The binder covers a largely hydrophobic patch on a 2OG-Fe(II) oxygenase from Bacteroidota. A helix near the target's N-terminus offers aliphatic side chains edged by acidic ones, and the end of a second helix and nearby loops complete the surface. The binder is a nanobody that reaches this patch with its three variable loops, CDR1, CDR2 and CDR3.

Target sequence: MTHLFEPLIDGILEKGYGVVDEFLTPDEVTYLRQRLHERHRAGEFREAGIGRAAEPNGQATVEKQIRGDEIVWLDLATATPEETAFLNRIQQFIDYLNQTCYLGLRDYELHYARYPVGTFYRRHLDRFRTDSKRRLSVITYLNDNWQPTDGGQLAVYVPQPGRGTADGTEQTVPIDPIGGRLVCFDSGLLEHEVLPATRDRLSITGWLRTA

Starting nanobody: QVQLVESGGGPVEAGGSLRLSCAASGRISDRYSFAWFRQAPGKEREFLSVLLWKSGRTSIADSVKGRFTMSRDPAKITVYLQMNGLKPEDTAVYYCAASPNIIFYPLRREDVYDDWGQGTQVTVSS

Modelled complex:
Amino acid sequence: MTHLFEPLIDGILEKGYGVVDEFLTPDEVTYLRQRLHERHRAGEFREAGIGRAAEPNGQATVEKQIRGDEIVWLDLATATPEETAFLNRIQQFIDYLNQTCYLGLRDYELHYARYPVGTFYRRHLDRFRTDSKRRLSVITYLNDNWQPTDGGQLAVYVPQPGRGTADGTEQTVPIDPIGGRLVCFDSGLLEHEVLPATRDRLSITGWLRTA
Amino acid sequence: QVQLVESGGGPVEAGGSLRLSCAASGRISDRYSFAWFRQAPGKEREFLSVLLWKSGRTSIADSVKGRFTMSRDPAKITVYLQMNGLKPEDTAVYYCAASPNIIFYPLRREDVYDDWGQGTQVTVSS
């Protein structure tokens, strides 16, 4: 597994984000995509909310003008064998990060995400002030035969060297949601957005968390 | 707070090598990161490398990759910058910096480091 984990860590340290292809094999992508579709047909998906923004005892609110994906959380206790294999690989990555980078990661939270055609997620950070436990964002794509003309890039906004200059000195990096690809980055530092696609965009998205 | 003292600078001929040292003292936790920066005359401070103290894992700036290597000695609480194939363009004051944070891309920025050494001059002659 180190052949997958080392490029991710090196990418974060050198560029601010890590990308690895074939984190999932083509067969694993196919099995997990099929499982996503089964759960969607079973009515298990919910429209995704945004932060706990409005209220002291707040609830996640759905704002389709900000994000348009639907999600269902993964739970190791009810996972299929294929889902369990994926969750165990993420746990191996957590263990590796703790051993080599001393990050103090404790657990994860991961969900399937489905973006229907033309939906998007506007520029944001994943870690809100009230959810300080999210350390690393992790996105694993489940799409088949993705073409550059399909759209749907993850646009990552990488600060360039310099102080307080997000507006004039950032680099925008588009990343295609190719099946089996994993992308990771610091949840509190890299703003990003999901651009609209001409087809459904499928992933497992989530966060590696501290205590 | 960590105190940092650089040493090992000086004059060197082009193509030569130097090893810089940065001795650290004070409270150093396992989550500390150490970095090397340099500042040439009339230029802004430039990131060179970062090292995660506990693991020894490093990351090197593209401009010096293949020529510069960062390392540590846990017993002496010291980090090093090995500089090979030196060029006149490497002439600068070299600084050691420390932060109690884990290294990510924003930690290549000088403003996230809490503690700095005084710097050591490296002068590369033709």
């Amino acid at each position: 597994m180190t052949h997958l984990f080392e490029p991710l860590i090196d990418g974060i340290l050198e560029k601010g984000y890590g990308v690895v292809d074939e984190f999932l094999t083509p067969d694993e992508v196919t099995y997990l995509r099929q499982r996503l579709h089964e759960r969607h047909r079973a009515g298990e998906f919910r429209e995704a909310g945004i932060g706990r923004a409005a209220e002291p005892n707040g609830q996640a609110t759905v704002e389709k003008q900000i994000r348009g994906d639907e999600i269902v959380w993964l739970d190791l206790a009810t996972a299929t064998p294929e889902e369990t294999a994926f969750l165990n690989r993420i746990q191996q990555f957590i263990d590796y990060l703790n051993q080599t980078c001393y990050l103090g990661l404790r657990d994860y939270e991961l969900h399937y995400a489905r973006y229907p055609v033309g939906t998007f997620y506007r520029r944001h950070l994943d870690r809100f002030r009230t959810d300080s436990k999210r350390r690393l964002s992790v996105i694993t794509y489940l799409n088949d035969n993705w073409q550059p003309t399909d759209g749907g890039q993850l646009a990552v906004y990488v600060p360039q060297p310099g102080r307080g200059t997000a507006d004039g000195t950032e680099q925008t990096v588009p990343i295609d949601p190719i099946g089996g690809r994993l992308v990771c980055f610091d949840s509190g530092l890299l703003e990003h957005e999901v651009l609209p696609a001409t087809r459904d965009r499928l992933s497992i998205t989530g966060w590696l968390r501290t205590a | 707070q960590v105190q940092l003292v650089e040493s090992g600078g000086g004059p060197v001929e082009a193509g030569g090598s130097l090893r810089l040292s940065c001795a650290a003292s004070g409270r150093i936790s396992d989550r500390y990161s150490f970095a090397w920066f340099r500042q040439a005359p009339g230029k802004e401070r430039e990131f060179l490398s970062v090292l995660l103290w506990k693991s020894g894992r490093t990351s090197i700036a593209d401009s010096v990759k293949g020529r510069f290597t960062m390392s540590r000695d846990p017993a002496k609480i010291t980090v090093y910058l090995q500089m090979n194939g030196l060029k006149p363009e490497d002439t600068a004051v070299y600084y050691c910096a420390a932060s109690p944070n884990i290294i990510f891309y924003p930690l290549r920025r000088e403003d996230v480091y809490d503690d700095w050494g005084q710097g050591t001059q490296v002068t590369v002659s033709s």

Every structure here is a model, and every outcome is a prediction from a computed interface score, not a measurement. Residues are numbered sequentially along each chain, without an antibody numbering scheme. Substitutions are always in the nanobody, and target residues are labelled as such. Each variant is built on and compared with the baseline, the best design so far.

## Variant 1: L52F, E110D

Leu52 in CDR2 rests against target Cys101, while Glu110 in CDR3 has no lasting contact. The variant ranks about the same, so the starting design remains the baseline. Phe52 reaches target Leu13 as well as Cys101, but the binder's Arg57 leaves that leucine, and its Lys65 loses a salt bridge to target Glu14. Gains and losses may simply cancel.

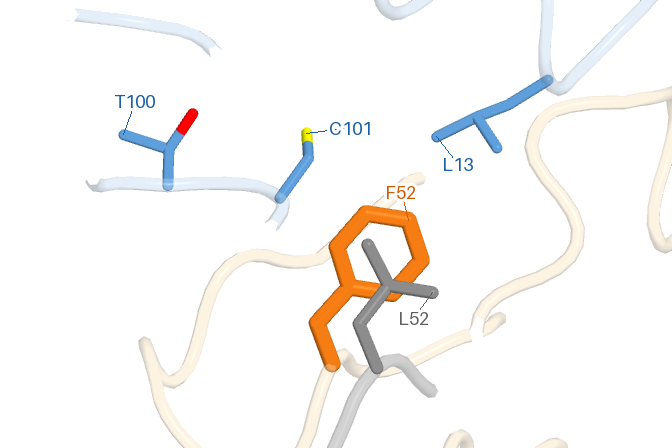
L52F beside target Leu13 and Cys101, with the old side chain gray, the new one orange and target residues blue. Dashes in these pictures mark polar contacts in a single prediction; a bond that most other predictions lack is treated as absent in the text.

## Variant 2: R31H, F104Y, R108K, R109G

Arg31 hydrogen-bonds to the target backbone at Tyr102 and Leu103, as Arg108 does at target Leu13. Phe104 lies against target Ile12, Leu103 and Leu136, and Arg109 grazes target Gly162. Predicted binding is weaker, and the model finds no reliable placement. A tyrosine hydroxyl among hydrocarbon side chains could be costly, though any of the substitutions may contribute.

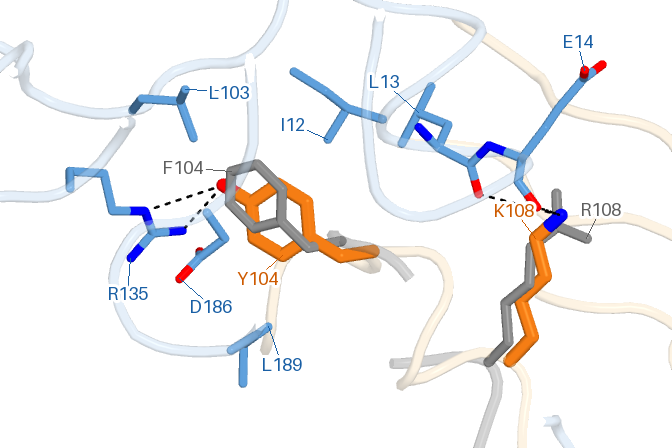
F104Y and R108K with target Ile12, Leu13, Glu14 and Leu103.

## Variant 3: S55R, Y105F

Ser55 hydrogen-bonds to the backbone of target Thr100. Tyr105 does likewise at target Pro159 and also touches target Lys15, Gly16 and Val158. This variant is predicted to bind better and becomes the baseline.

Arg55 bonds to the backbone of target Gln99 and lies along that residue and its neighbor Thr100. Phe105 settles against target Gly16, Asp186, Leu189 and Leu190. Arginine's longer reach and a less polar ring among leucines are both plausible benefits, but they cannot be separated here.

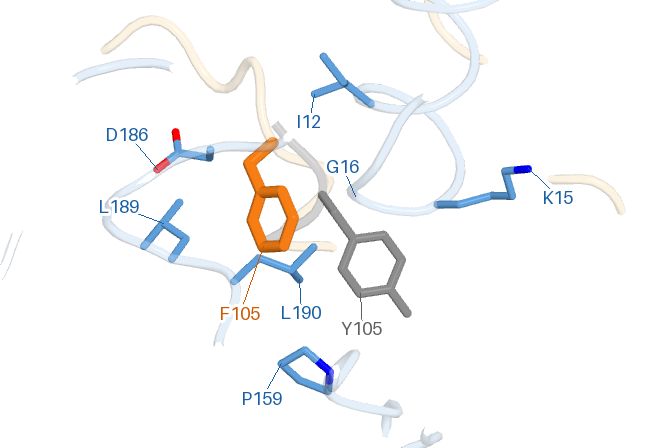
Y105F among target Gly16, Pro159, Leu189 and Leu190.

## Variant 4: F105W, P106R

Phe105 sits by target Leu189 and Leu190, and Pro106 meets target Lys15 and Gly16. The pair of substitutions ranks worse, with no dependable pose to inspect. Tryptophan may be too bulky, or losing proline may loosen CDR3.

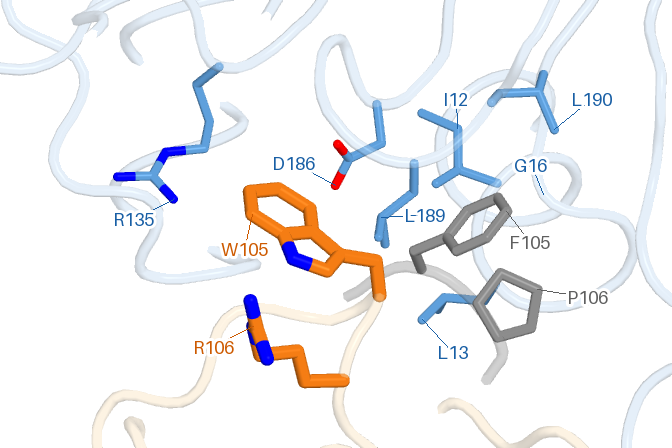
F105W and P106R near target Gly16, Asp186 and Leu189.

## Variant 5: R57P, I102V

Arg57 forms salt bridges with target Glu6 and Asp10 and leans on target Ile9 and Leu13. Ile102 only brushes the target around Leu103. The variant is predicted to bind far more weakly, and its placement is uncertain. Proline is the likelier cause, since it cannot form those salt bridges and constrains the backbone.

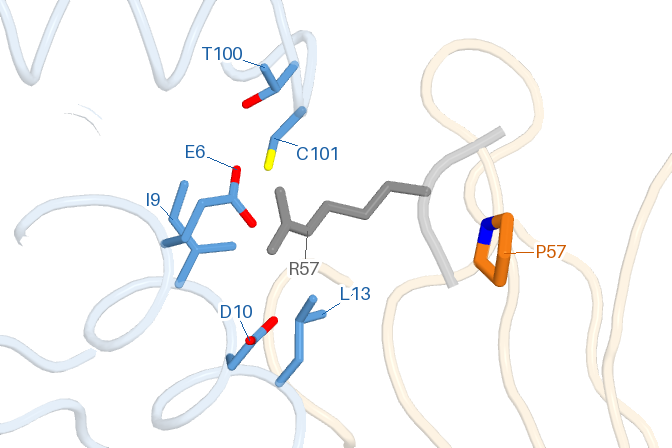
R57P, overlaid on the earlier design's pose, with target Glu6, Ile9 and Asp10.

## Variant 6: R55S, F104I, F105H, L107V

Arg55 bonds to target Gln99, Phe104 nestles among target Ile9, Ile12, Leu13 and Leu103, and Phe105 and Leu107 both touch target Leu189. The result is far inferior by the score. No trustworthy pose emerges, but trimming several contacting side chains together could remove too much packing.

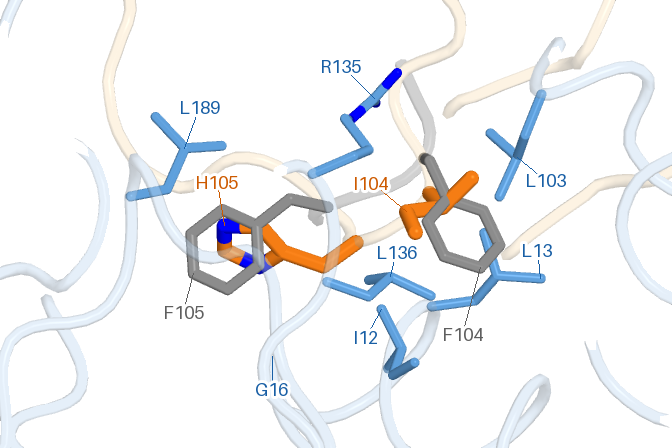
F104I and F105H with target Ile12, Leu103 and Leu189.

## Variant 7: R55K, F105R

Arg55 lies along target Gln99 and Thr100, while Phe105 covers target Leu189 and Leu190. Predicted binding is much weaker, and the new contacts cannot be assigned. Lysine preserves the charge at 55, so suspicion falls more on placing charged arginine beside the leucines.

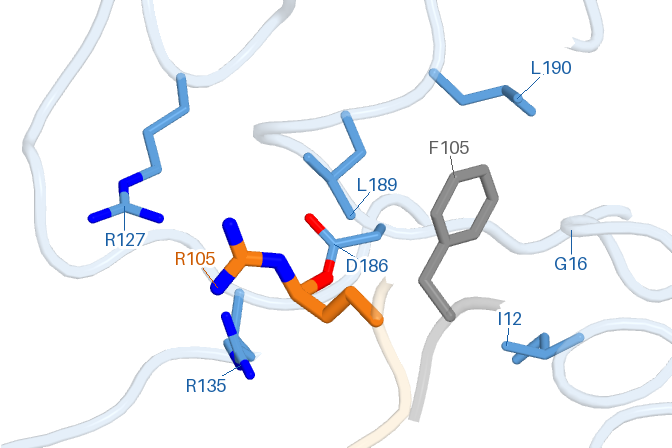
F105R near target Arg135, Asp186, Leu189 and Leu190.

## Variant 8: L52M, R57P, F104Y, R108V

Leu52 touches target Cys101, Arg57 pairs with target Glu6 and Asp10, Phe104 occupies the hydrophobic patch, and Arg108 bonds to the backbone of target Glu14. This combination ranks far worse and has no settled pose. R57P and F104Y have each appeared in a losing variant, which adds suspicion without isolating either.

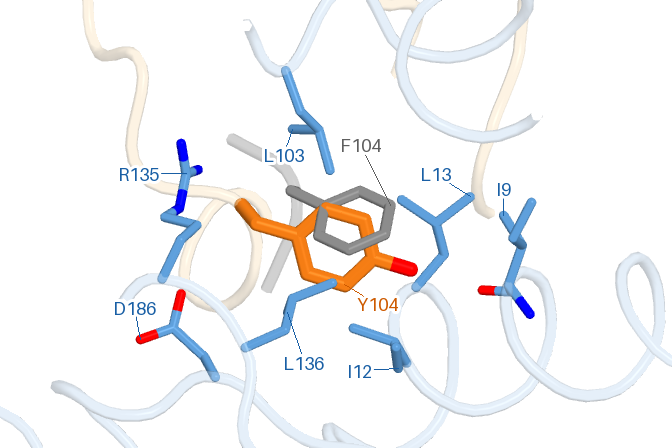
F104Y, overlaid on the earlier design's pose, among target Ile12, Leu103 and Leu136.

## Variant 9: D30M, K54D, P106F, R108D

Asp30 and Lys54 both touch target Tyr102. Pro106 meets target Lys15 and Gly16, and Arg108 bonds to target Glu14. The variant is predicted to bind far worse. Its geometry is unresolved, but turning two positive side chains negative could be unfavorable near the target's acidic helix.

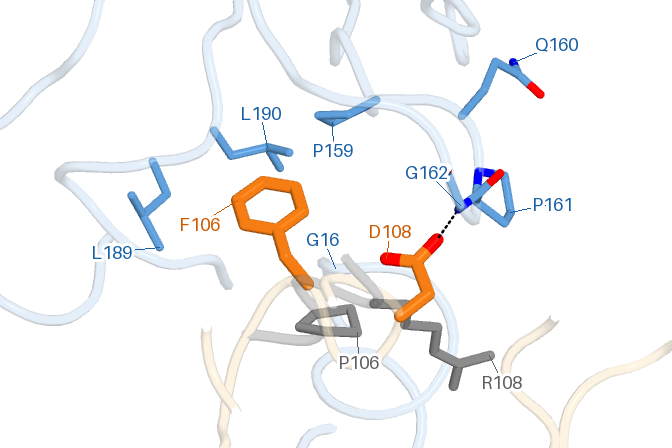
P106F and R108D with target Gly16, Pro159 and Leu189.

## Variant 10: R31D, F104L

Arg31 now only skims target Tyr102, whereas Phe104 contacts target Ile9, Ile12, Leu13, Cys101, Leu103 and Leu136. The variant is predicted to bind more tightly, and both substitutions are carried forward.

Asp31 still only skims the tyrosine, Leu104 keeps target Ile12 and Leu103, and the binder's Ile102 gains a backbone hydrogen bond to target Arg135. In the starting model, Arg31 lies near that same arginine, so reversing its charge may relieve repulsion. Leucine may also let CDR3 sit more comfortably despite touching less of the target.

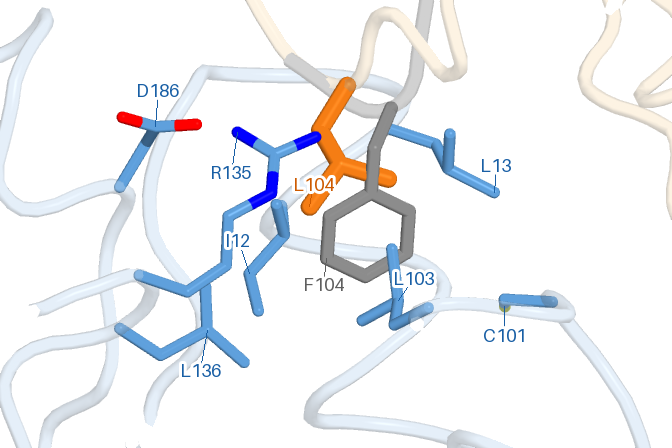
F104L with target Ile12, Leu103 and Arg135.

## Variant 11: I103P, P106L

Neither Ile103 nor Pro106 holds a steady contact in the new baseline. Predicted binding is weaker. Both new residues reach target Leu189, but Asp30 loses a hydrogen bond to target Tyr102, and Arg55 slips off target Thr100 and Tyr102. Moving the proline may reshape CDR3 at the other loops' expense.

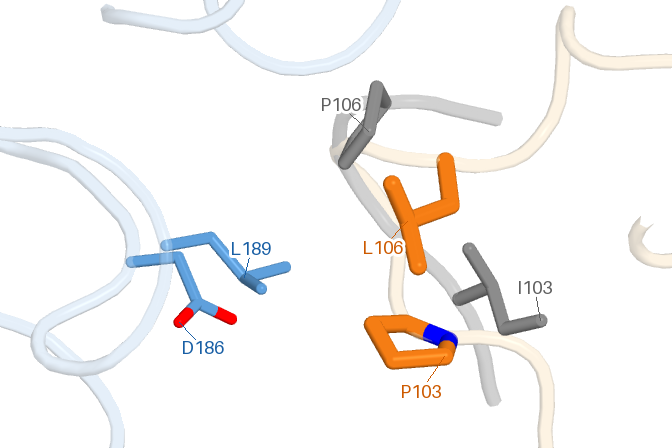
I103P and P106L beside target Asp186 and Leu189.

## Variant 12: D31R, R55S, I102V, F105E

Asp31 grazes target Tyr102, Arg55 bonds to target Gln99, and Ile102 bonds to target Arg135. Phe105 now lies against target Lys15, Gly16, Val158, Pro159 and Leu190. By the score, the variant is far inferior.

The nanobody shifts, with Arg31 against target Tyr102 and Val102 keeping the backbone bond. Ser55 scarcely reaches target Thr100, and Glu105 meets target Leu189. Undoing two retained substitutions and setting a carboxylate against leucine could each hurt.

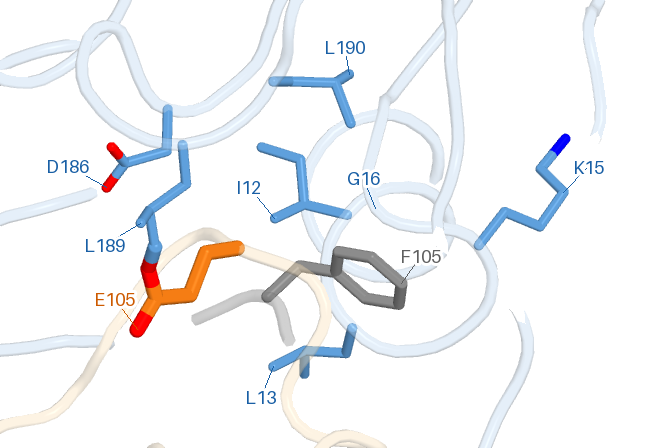
F105E near target Lys15, Asp186 and Leu189.

## Variant 13: K54R, L104Y, F105G, R108Y

Lys54 touches target Tyr102, Leu104 meets target Ile12 and Leu103, Phe105 covers the area around target Pro159, and Arg108 bonds to target Glu14. This variant ranks far worse, without a credible pose. Tyrosine at 104 again accompanies a loss, and glycine may make CDR3 too flexible.

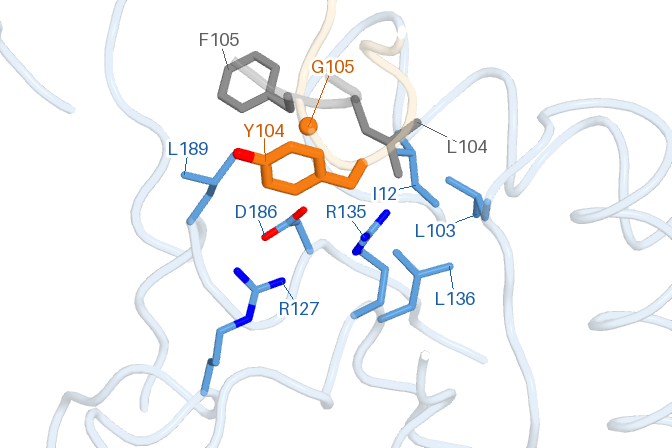
F105G and L104Y with target Ile12, Leu103 and Leu189.

## Variant 14: I103P, F105A

Ile103 has no regular partner, while Phe105 spans target Gly16, Pro159 and Leu190. The variant is predicted to bind more weakly. Pro103 just grazes target Leu13, and Ala105 makes only glancing contact with target Ile12 and Leu189. Apparently nothing replaces the ring's packing, though proline may carry its own cost.

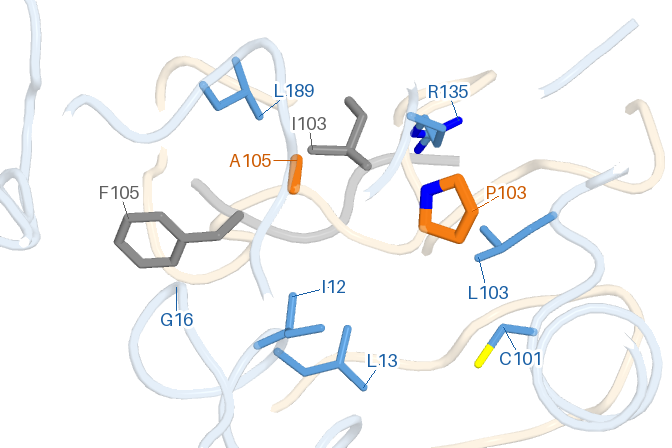
F105A and I103P near target Ile12, Leu13 and Leu189.

## Variant 15: L104F, F105L

These substitutions swap neighbors: Leu104, on target Ile12 and Leu103, and Phe105, by target Gly16 and Pro159. Predicted binding is far weaker. Phe104 adds target Leu136 and Asp186, and Leu105 finds target Leu189, but the pose moves and Ile102 loses its backbone bond to target Arg135. With composition unchanged, the placement of bulk seems to be what matters.

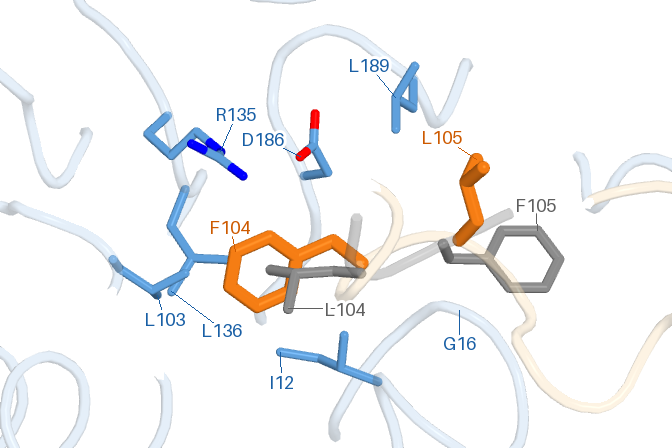
L104F and F105L among target Leu103, Arg135, Leu136 and Leu189.

## Variant 16: S59D, L104S, F105Y, R108S

Ser59 touches target Leu13, and Arg108 bonds to target Glu14. Leu104 rests on target Ile12 and Leu103, with Phe105 by target Pro159. The variant is predicted to bind much worse and cannot be placed reliably. Serine at 104 probably gives up hydrophobic packing, while the added negative charge may suit the acidic helix poorly.

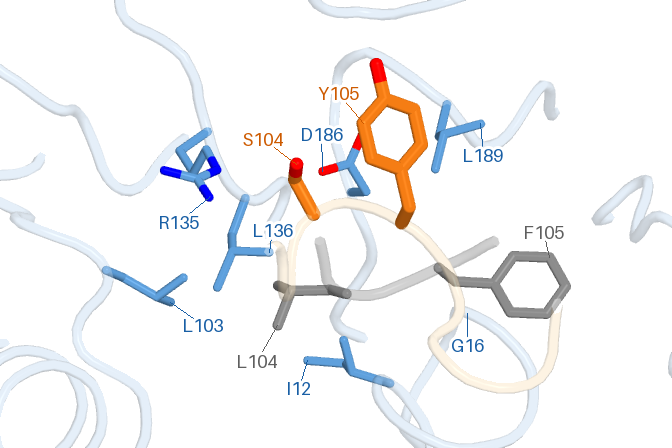
F105Y and L104S with target Ile12, Leu103 and Leu189.

## Variant 17: I28V, F105A, P106L, E110A

Of the residues replaced, only Phe105 touches the target steadily, around Gly16, Pro159 and Leu190. Predicted binding is stronger, and this variant becomes the baseline.

Ala105 makes little contact, but Leu106 lies against target Leu189, and Leu104 and Leu107 both gain target Leu13. Asp31 settles on target Tyr102 as Asp30 loses its hydrogen bond there. F105A and P106L each ranked worse when paired with I103P, so perhaps they complement each other, with alanine making room for the leucines, or perhaps proline was the problem. Val28 and Ala110 have no steady contacts, yet could contribute indirectly.

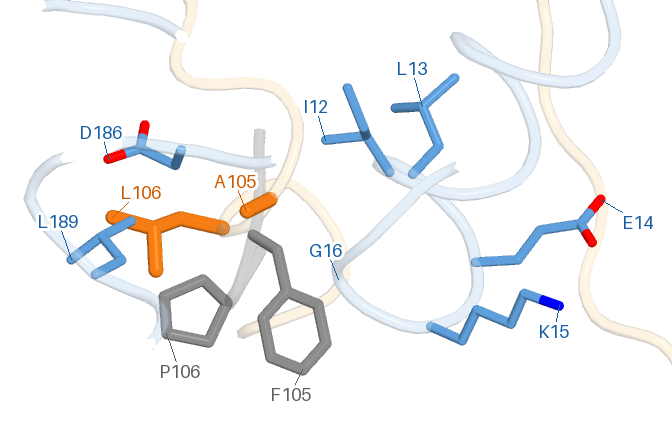
F105A and P106L near target Ile12, Leu13 and Leu189.

## Variant 18: I103P, V112A

Ile103 lightly brushes target Asp186 and Leu189, and Val112 has no lasting contact. The variant ranks worse. Pro103 presses on target Leu189 and Ala112 finds no partner, while Arg55 loses target Thr100, as in variant 11. The repetition suggests that this proline disturbs how the nanobody sits, although it is never tested alone.

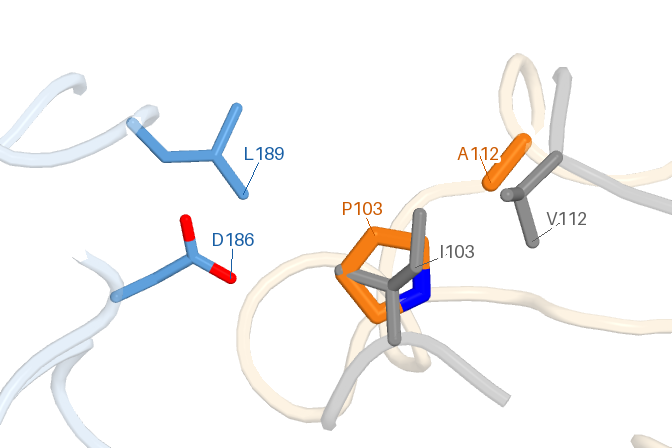
I103P and V112A, shown with target Asp186 and Leu189.

## The final design and what the target wants

Variant 17 is the best overall and ranks far better than the start, with a confidently modeled interface. It carries I28V, R31D, S55R, F104L, Y105A, P106L and E110A.

Final nanobody: QVQLVESGGGPVEAGGSLRLSCAASGRVSDDYSFAWFRQAPGKEREFLSVLLWKRGRTSIADSVKGRFTMSRDPAKITVYLQMNGLKPEDTAVYYCAASPNIILALLRRADVYDDWGQGTQVTVSS

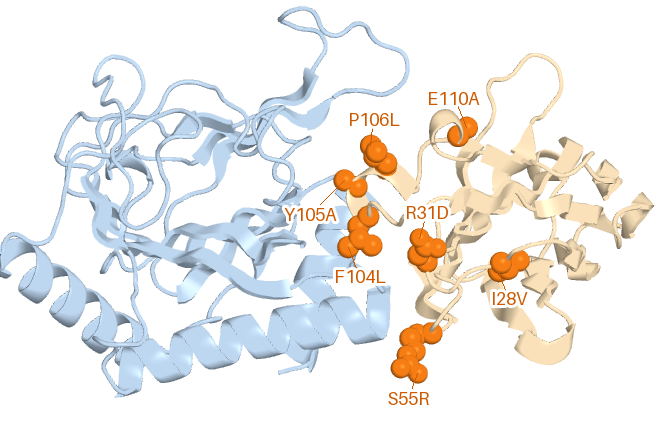
The whole final complex, with the target pale blue, the binder pale orange and side chains that differ from the start as orange spheres.

The predictions favor aliphatic CDR3 side chains over the hydrophobic center. Leu104 meets target Ile12, Leu13, Cys101 and Leu103, supported by Ile102 on target Leu103, Leu106 on target Leu189 and Leu107 on target Leu13. In this setting, position 105 can be as small as alanine.

Around that center, the favored design uses arginines: Arg57 for salt bridges to target Glu6 and Asp10, Arg108 for a hydrogen bond to the backbone of target Leu13, and Arg55 to reach target Thr100. Leu52 covers target Cys101, while Asp30, Asp31 and Lys54 gather around target Tyr102.

The predictions argue against proline at 57 or 103, a hydroxyl-bearing side chain at 104, a charge at 105 and replacing Arg108. Each warning comes from combined substitutions, so it marks a pattern rather than a proven cause. New contacts alone do not assure a better rank, and the predictions favor packing that fits with the rest of the interface.